# A minibinder against a DUF86 domain-containing protein

## The starting design

The starting design is a helical minibinder of 76 residues, modelled with its first and third helices against a largely helical surface of a DUF86 domain-containing protein. All structures and binding changes are computed rather than measured, and reflect how a structure prediction model rates each variant's interface.

Target sequence: MVLRPETIRERLRELDRVLEELSRYRDHSADEIEESLSLRWTIERGLIAAANLVFGIADHILGSFGIYSETYEEGLRLMKEKGVISPGLYLRLRGFGGFRNVLVHEYMRVDIPLLRQNFLKALKVLPEFAREVDEWLKLREN

Starting binder sequence: MSRKEKVRELMEAVAAFIEAAYYVMGEEGEDEIEEFEDEFEDAAFNTDDPDERIELLAEILKRVKRLIRDYVKKKQ

A model of the two together, with the target as the first chain:
């Protein structure tokens, strides 16, 4: 597979838009999220969308190296090993794939405090992912 | 649901929550989470009796969820 920087940049812009929308809900308490099904669904769906963008970007980049990852977490580790993301960012992202799986699967319910904690962390860490991928792309363009 | 399918679902759930624990707890939880990883691998791959495997995986799942919940409560 050939690396397509424009495709990655489009997905990074979409990730920024998703994170911007999610940030509007940053100040809601766990009690408010528990009491409003629409607020909970908005946060959960937004986090799933953000995760799909992150892992879609990872899959594309790894595919350009001829690499297929079987799990989200393997993909994150391989992104670090290939130097696309820093070791420090990898440590902060480690487990995000497992959290995405918890959100998607009905038998893996997560309580609202856990949802909120993960939501707030994603708002801090996912912009770092976007920055490091963008920096990696610039280096490869010369 | 078959025993084979139940084992698969429990293994997926345990793996997902161990990963979620790393995400939430970071370095603070590393030693405890590594112990859960060891327990998970032993139950998943070194336990021959399927009824025992299901019981062990379900117990690990409960304990990992408890670990995460307790950590999040302390941070509130």
């Amino acid at each position: 597979m050939v690396l397509r920087p424009e495709t990655i940049r489009e997905r990074l812009r979409e990730l920024d838009r998703v994170l911007e929308e999610l940030s509007r809900y940053r100040d809601h308490s766990a009690d408010e999220i528990e009491e409003s099904l629409s607020l909970r669904w908005t946060i959960e769906r937004g986090l799933i969308a953000a995760a799909n963008l992150v892992f879609g970007i990872a899959d594309h980049i790894l595919g350009s190296f001829g690499i297929y990852s079987e799990t989200y977490e393997e993909g994150l580790r391989l992104m670090k090993e290939k130097g696309v993301i820093s070791p420090g960012l990898y440590l902060r992202l480690r487990g995000f794939g497992g959290f995405r799986n918890v959100l998607v699967h009905e038998y893996m319910r997560v309580d609202i405090p856990l949802l909120r904690q993960n939501f707030l962390k994603a708002l801090k860490v996912l912009p770092e992912f976007a920055r490091e991928v963008d920096e990696w792309l610039k280096l490869r363009e010369n | 649901m078959s025993r084979k399918e139940k084992v698969r679902e429990l293994m997926e759930a345990v793996a997902a929550f161990i990963e979620a624990a790393y995400y939430v707890m970071g370095e603070e939880g590393e030693d405890e989470i590594e112990e859960f990883e060891d327990e998970f691998e032993d139950a998943a791959f070194n336990t021959d009796d399927p009824d025992e495997r299901i019981e062990l995986l379900a117990e690990i799942l409960k304990r990992v969820k408890r670990l995460i919940r307790d950590y999040v409560k302390k941070k509130q």

Helix 1 supplies most of the contacts. Its Tyr23 sits between the target's Leu93–Phe99 segment and the helix carrying Asn118 and Lys121, while its earlier turns reach target Val102, Tyr107 and Met108. Helix 3 lies alongside, against target Asp111, Pro113 and Leu114.

## The binder's tail and the late turns of helix 1

Trial 1 makes Q76I at the binder's last residue, where glutamine only grazes target Pro113. The variant scores below the starting design. The model cannot place it with confidence, and so marginal a contact does not explain the loss.

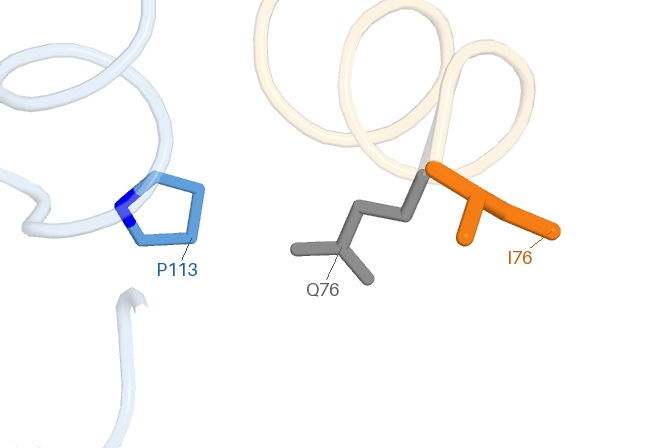
Q76I beside target Pro113, with the old side chain in gray, the new one in orange and the target in blue. Throughout, dashed lines are the polar contacts of just the one model drawn; the discussion ignores those that don't recur across predictions.

Trial 2, Y23F, removes the hydroxyl from a ring that rests against target Leu93 through Phe96, Phe99, Asn118 and Lys121. Predicted affinity increases, and this becomes the best design so far. Phe23 keeps the backbone hydrogen bonds to target Arg94 and Lys121, and trades contact with Phe99 for Ala122. The hydroxyl has no modelled hydrogen-bond partner on the target, so a plain ring is probably easier to bury here.

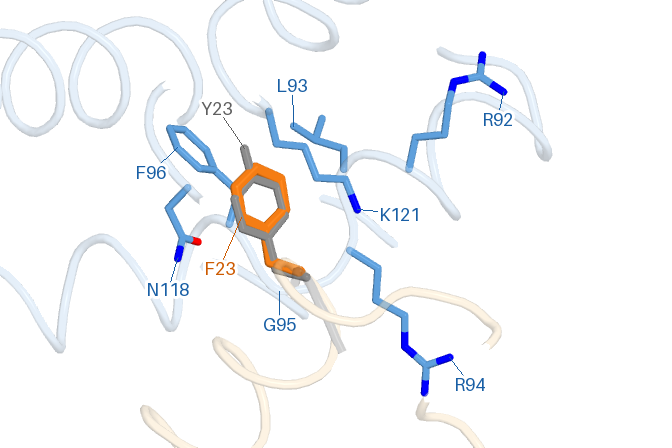
Y23F among target Arg92 through Phe96, Asn118 and Lys121.

Trial 3 combines F17M and E19R. Binder Phe17 touches target Val102, while binder Glu19 lies against target Glu73, Gly95 and Gly98 and hydrogen-bonds to the Gly98 backbone. The pair scores below the best design so far and has no reliable placement. Arginine might be expected to suit the nearby acid, but its side chain cannot accept a hydrogen bond as glutamate does. Losing the ring at position 17 could also be responsible.

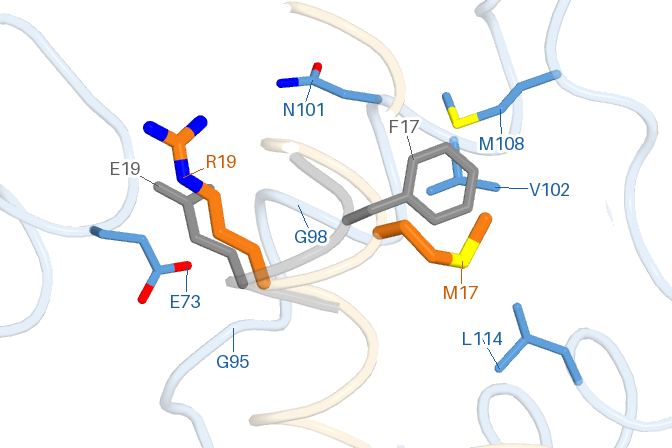
F17M and E19R with target Glu73, Gly95, Gly98 and Val102.

Trial 4 introduces F23E, replacing the ring held between target Leu93–Phe96 and Asn118, Lys121 and Ala122. Predicted affinity decreases sharply, and the binding mode becomes uncertain. Glutamate likely fills the site poorly and brings a charge that is costly to bury.

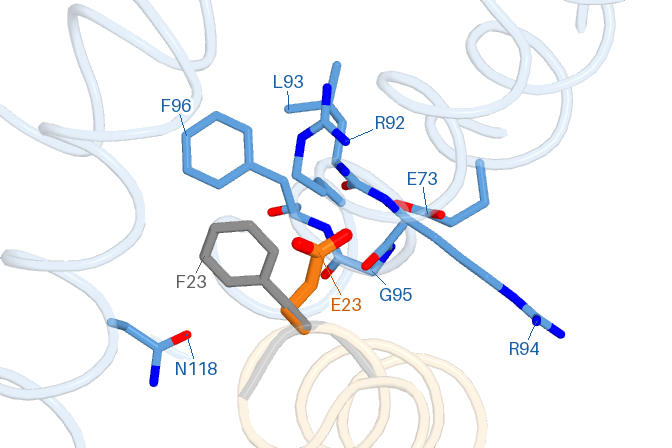
F23E, laid onto the earlier design's pose, near target Arg92 through Phe96 and Asn118.

Trial 5 replaces the same ring through F23D and adds V72W, where valine contacts target Pro113. This variant scores far below the best design so far, with no dependable model of the complex. The preceding trial suggests that an acid at position 23 could account for the loss, although the bulky tryptophan may contribute.

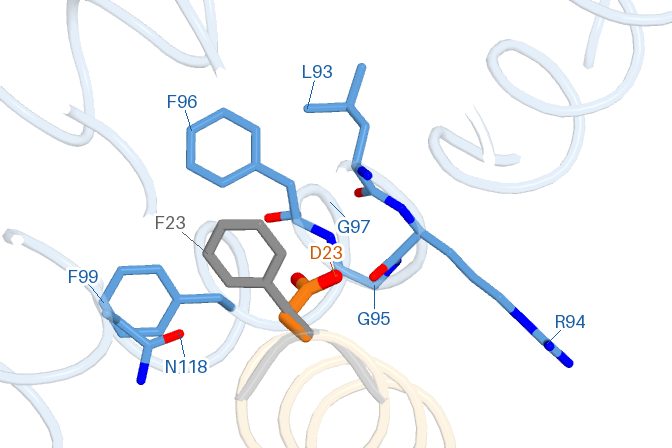
F23D, laid onto the earlier design's pose, with target Leu93 through Gly97, Phe99 and Asn118.

## The early turns of helix 1

Trial 6 pairs E12F with R69K. In the best design so far, binder Glu12 has no consistent target contact, and binder Arg69 forms a salt bridge with target Asp111. Predicted affinity increases, and both changes are carried forward with Phe23. The new ring lies against target Asn101, His105 and Met108, whereas the lysine only brushes Asp111. Binder Glu9 regains contact with target Tyr107, as do binder Ala13 and Ala16 with target Met108. The added packing is a plausible cause, but neither change is tested alone.

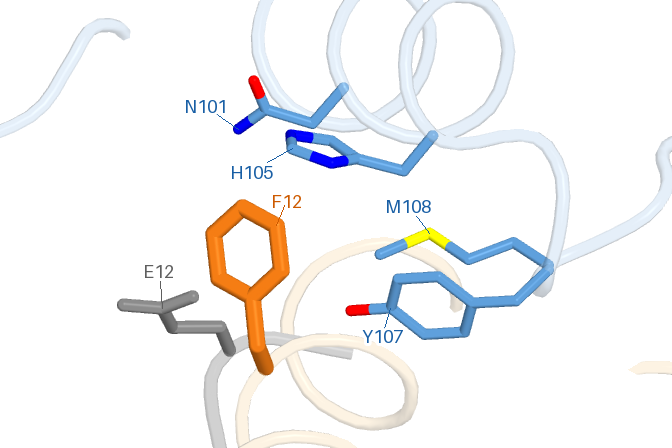
E12F beside target Asn101, His105, Tyr107 and Met108.

Trial 7 makes E9M and F17N, where the glutamate touches target Tyr107 and the phenylalanine touches target Val102 and Met108. The result scores below the best design so far. Met9 finds no steady partner. Binder Asn17 hydrogen-bonds to target Glu106, and binder Lys65 forms a salt bridge with it, but binder residues 12, 13 and 16 all lose target Met108. The new polar contacts apparently fail to make up for the lost nonpolar packing.

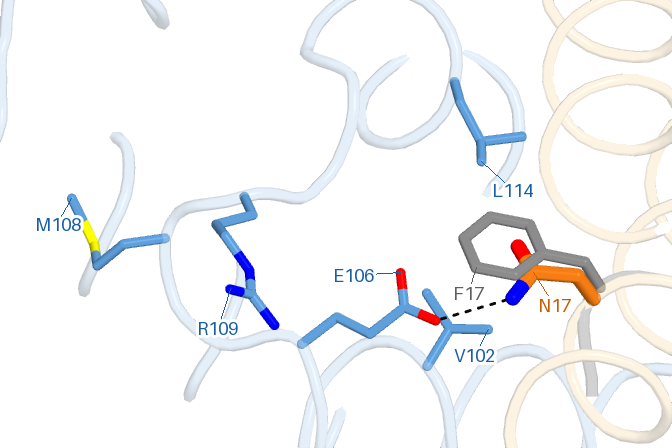
F17N with target Val102, Glu106, Met108 and Arg109.

## Around target Arg94 and Phe99

Trial 8 tests Y22F, at a tyrosine that leans on target Arg94. Predicted affinity is essentially unchanged, and Tyr22 stays. Phenylalanine makes the same contact, suggesting that the hydroxyl matters little, while binder Val24 shifts from target Leu114 to Asn118.

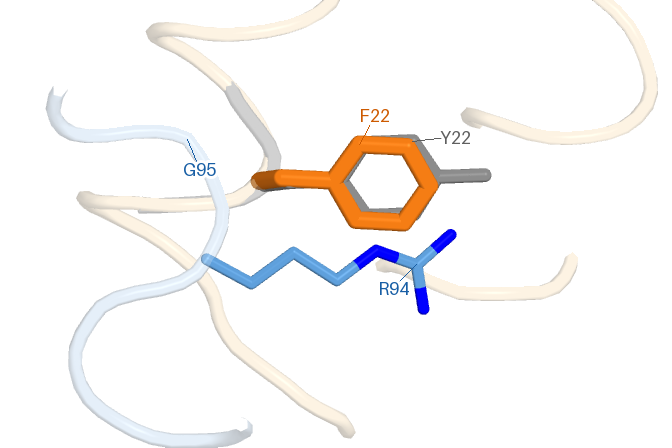
Y22F next to target Arg94 and Gly95.

Trial 9, A20Q, lengthens a side chain that touches target Phe99. It scores about level with the best design so far and is not kept. Gln20 retains that contact, reaches target Leu114 and hydrogen-bonds to target Asn118. Farther along the helix, binder Glu9 loses target Tyr107, and binder Phe12 and Ala13 lose target Met108, so gains and losses may cancel.

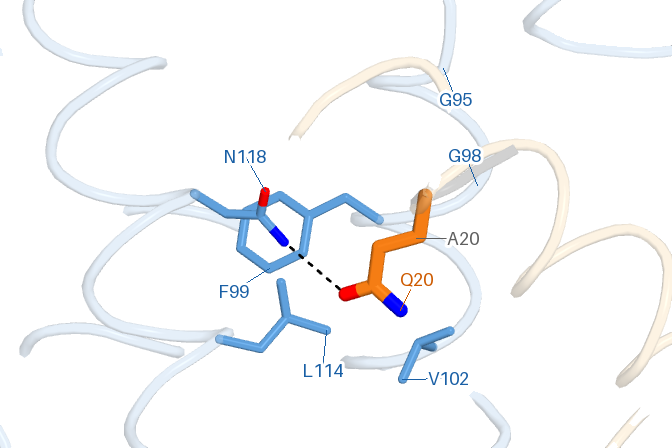
A20Q among target Phe99, Val102, Leu114 and Asn118.

## Charged positions on helices 1 and 3

Trial 10 makes K65Q on helix 3, where lysine hydrogen-bonds to the backbone of target Met108. There is a large decrease in predicted affinity, and the model no longer settles on a placement. Glutamine is shorter and neutral, so lysine's reach, its charge or both probably matter.

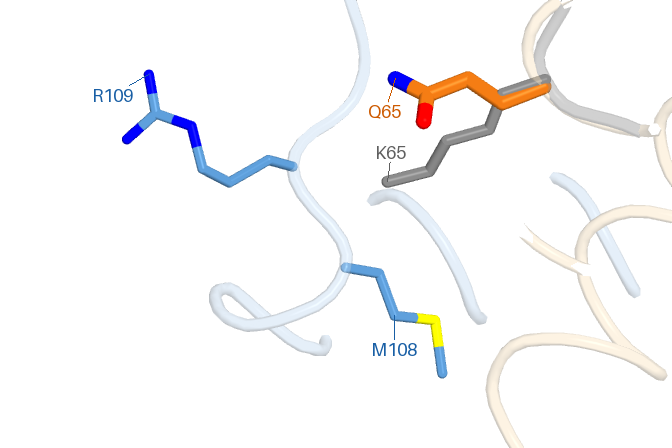
K65Q, laid onto the earlier design's pose, near target Met108 and Arg109.

Trial 11 combines A16E and E19I. The alanine touches target Met108, and the glutamate at 19 holds its hydrogen bond to target Gly98, close to Glu73. The variant scores far below the best design so far and cannot be positioned reliably. Isoleucine's side chain cannot form that bond, and a glutamate at 16 may crowd the interface, but the two effects are not separated.

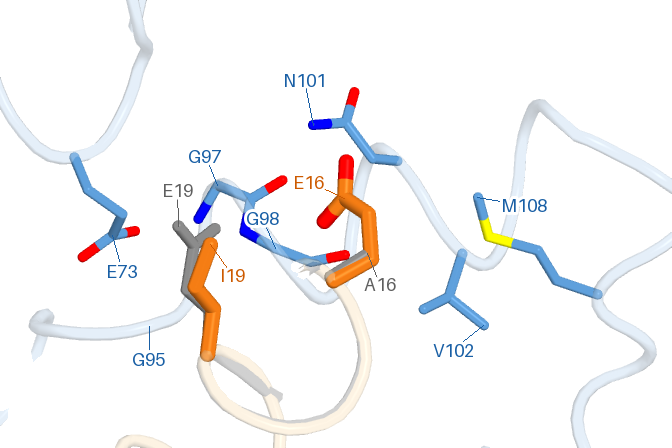
A16E and E19I, laid onto the earlier design's pose, with target Glu73, Gly98, Val102 and Met108.

Trial 12 turns two acids into amides with E9Q and E19Q, the first beside target Tyr107 and the second beside target Glu73, Gly95 and Gly98. Predicted affinity decreases. Both glutamines preserve the contacts, including the hydrogen bond, and the like-charge pairing with target Glu73 disappears. The contacts therefore do not explain this result.

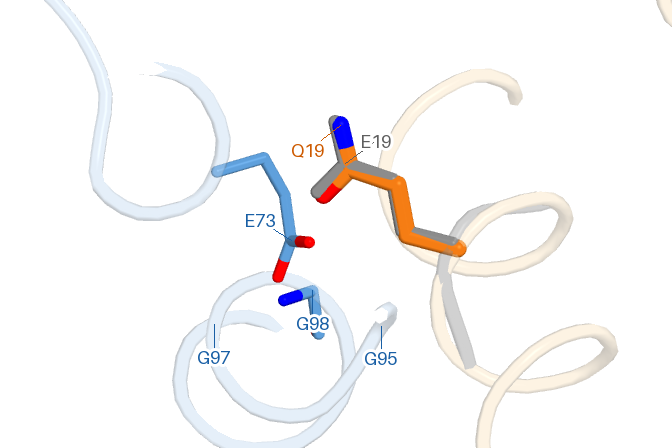
E19Q with target Glu73, Gly95, Gly97 and Gly98.

Trial 13, K69E, reverses the charge of a residue at the fringe of target Asp111. It scores far below the best design so far, and its binding mode is unresolved. Repulsion between the acids is a likely reason, since charges interact even without close contact.

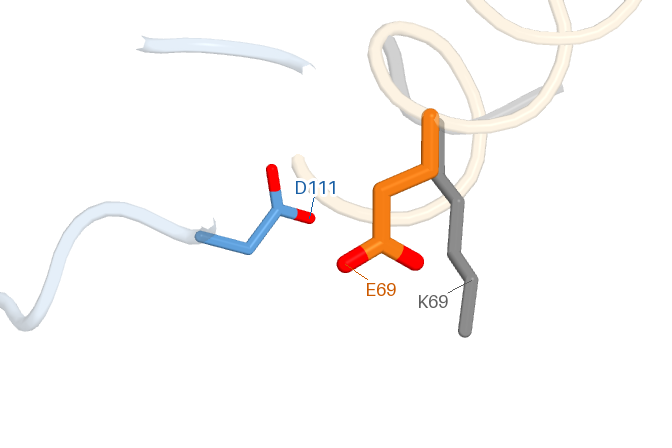
K69E, laid onto the earlier design's pose, near target Asp111.

## Helix 1 opposite target Arg94, Phe99 and Leu114

Trial 14 introduces V24T, where valine rests against target Leu114. Predicted affinity increases greatly, making this the best design so far. Thr24 hydrogen-bonds to target Asn118, and binder Phe23 regains target Phe99. Threonine has nearly the shape of valine, so it probably adds the bond without disturbing its neighbours. Binder Gln20 reaches the same asparagine in trial 9, but with packing lost elsewhere.

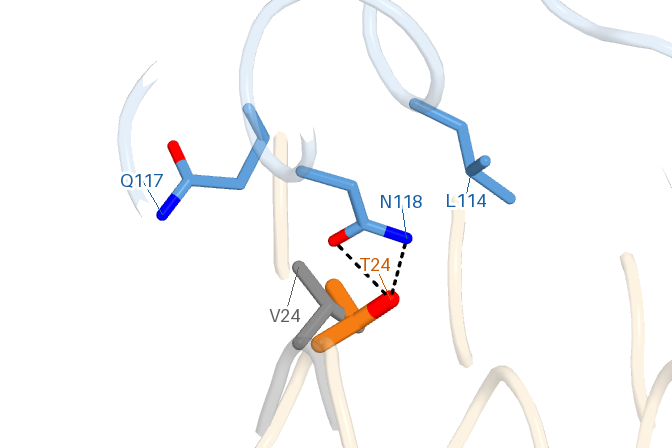
V24T beside target Leu114, Gln117 and Asn118.

Trial 15 pairs A16S with A20Q. Binder Ala16 now only skims target Gly98, Phe99, Asn101 and Val102, and binder Ala20 touches target Phe99. Predicted affinity holds about steady, and neither change is kept. The serine sits much as alanine does, while the glutamine adds target Val102 and a hydrogen bond to Asn118. That bond may offer little with binder Thr24 already nearby.

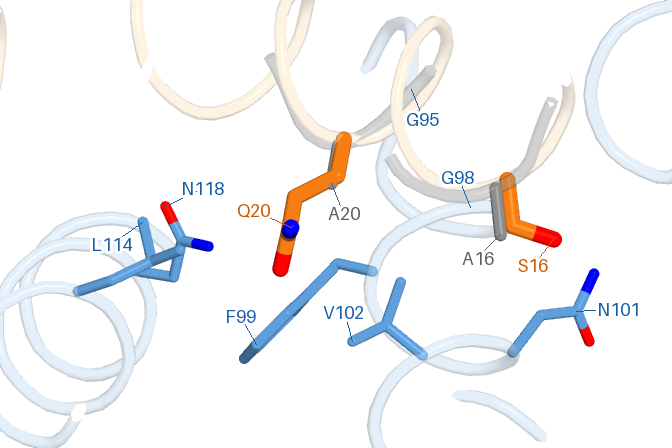
A16S and A20Q with target Gly98, Phe99, Asn101, Val102 and Asn118.

Trial 16 repeats Y22F with Thr24 in place and the tyrosine still against target Arg94. The variant scores about the same as the best design so far, so Tyr22 remains. The contact persists, again suggesting that the ring is sufficient.

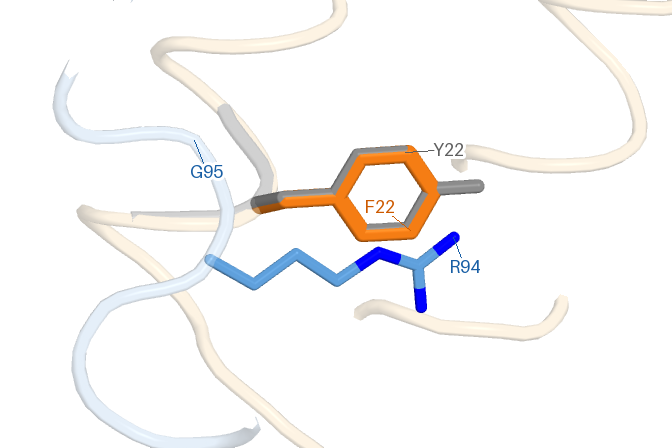
Y22F alongside target Arg94 and Gly95.

Trial 17 makes A20I at the alanine facing target Phe99. Predicted affinity shows no clear change, and Ala20 is retained. Isoleucine additionally reaches target Gly98, Val102 and Leu114, and binder Thr24 and Val72 also pick up target Leu114. Binder Phe23 loses target Phe99, however, which may offset the extra packing.

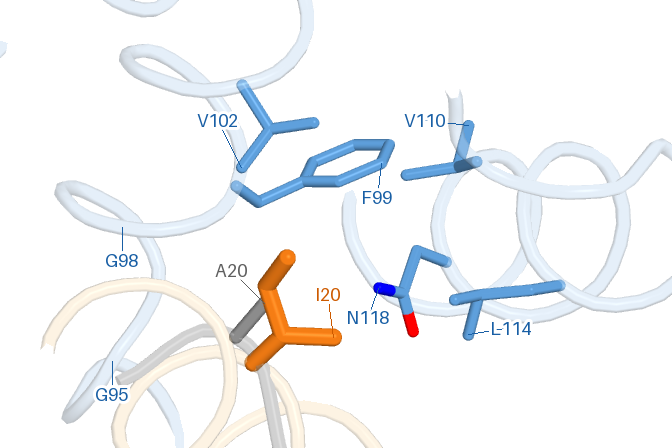
A20I among target Gly98, Phe99, Val102 and Leu114.

## The whole interface

The best design overall comes from trial 14 and carries E12F, Y23F, V24T and R69K. It scores far above the starting design, and its interface is predicted with confidence.

Final binder sequence: MSRKEKVRELMFAVAAFIEAAYFTMGEEGEDEIEEFEDEFEDAAFNTDDPDERIELLAEILKRVKRLIKDYVKKKQ

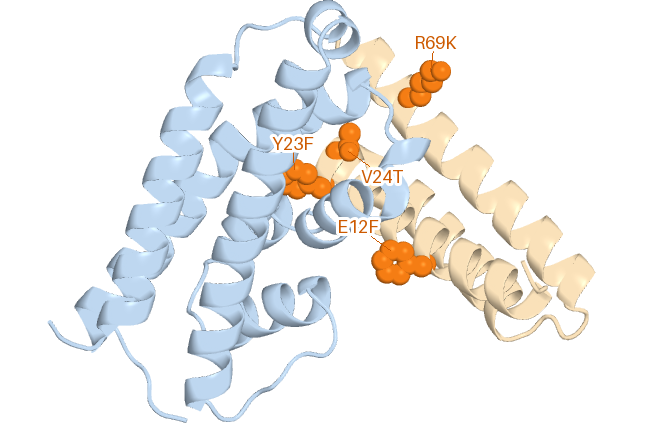
The final complex, with the target in pale blue, the binder in pale orange and the side chains that differ from the start as orange spheres.

The predictions favor an interface carried by binder helix 1. Phenylalanine suits position 23, between the target's Leu93–Phe99 segment and its Asn118–Ala122 helix, and threonine suits position 24, where it hydrogen-bonds to target Asn118. Single changes support both choices. On the weaker evidence of paired changes, the predictions also favor aromatic rings at binder position 12, against target Asn101 and His105, and at 17, against target Val102, along with glutamate at 19 despite the nearby target Glu73.

On helix 3, they favor lysine at 65, which in the final model hydrogen-bonds to the backbone of target Arg109, and a positive side chain over an acid at 69. Binder position 22 accepts tyrosine or phenylalanine, and position 20 accepts alanine, glutamine or isoleucine, with no predicted benefit from the extra contacts. The changes to avoid are acids at binder positions 23 or 69, glutamine at 65, isoleucine at 76 and, less certainly, replacement of Phe17 or Glu19.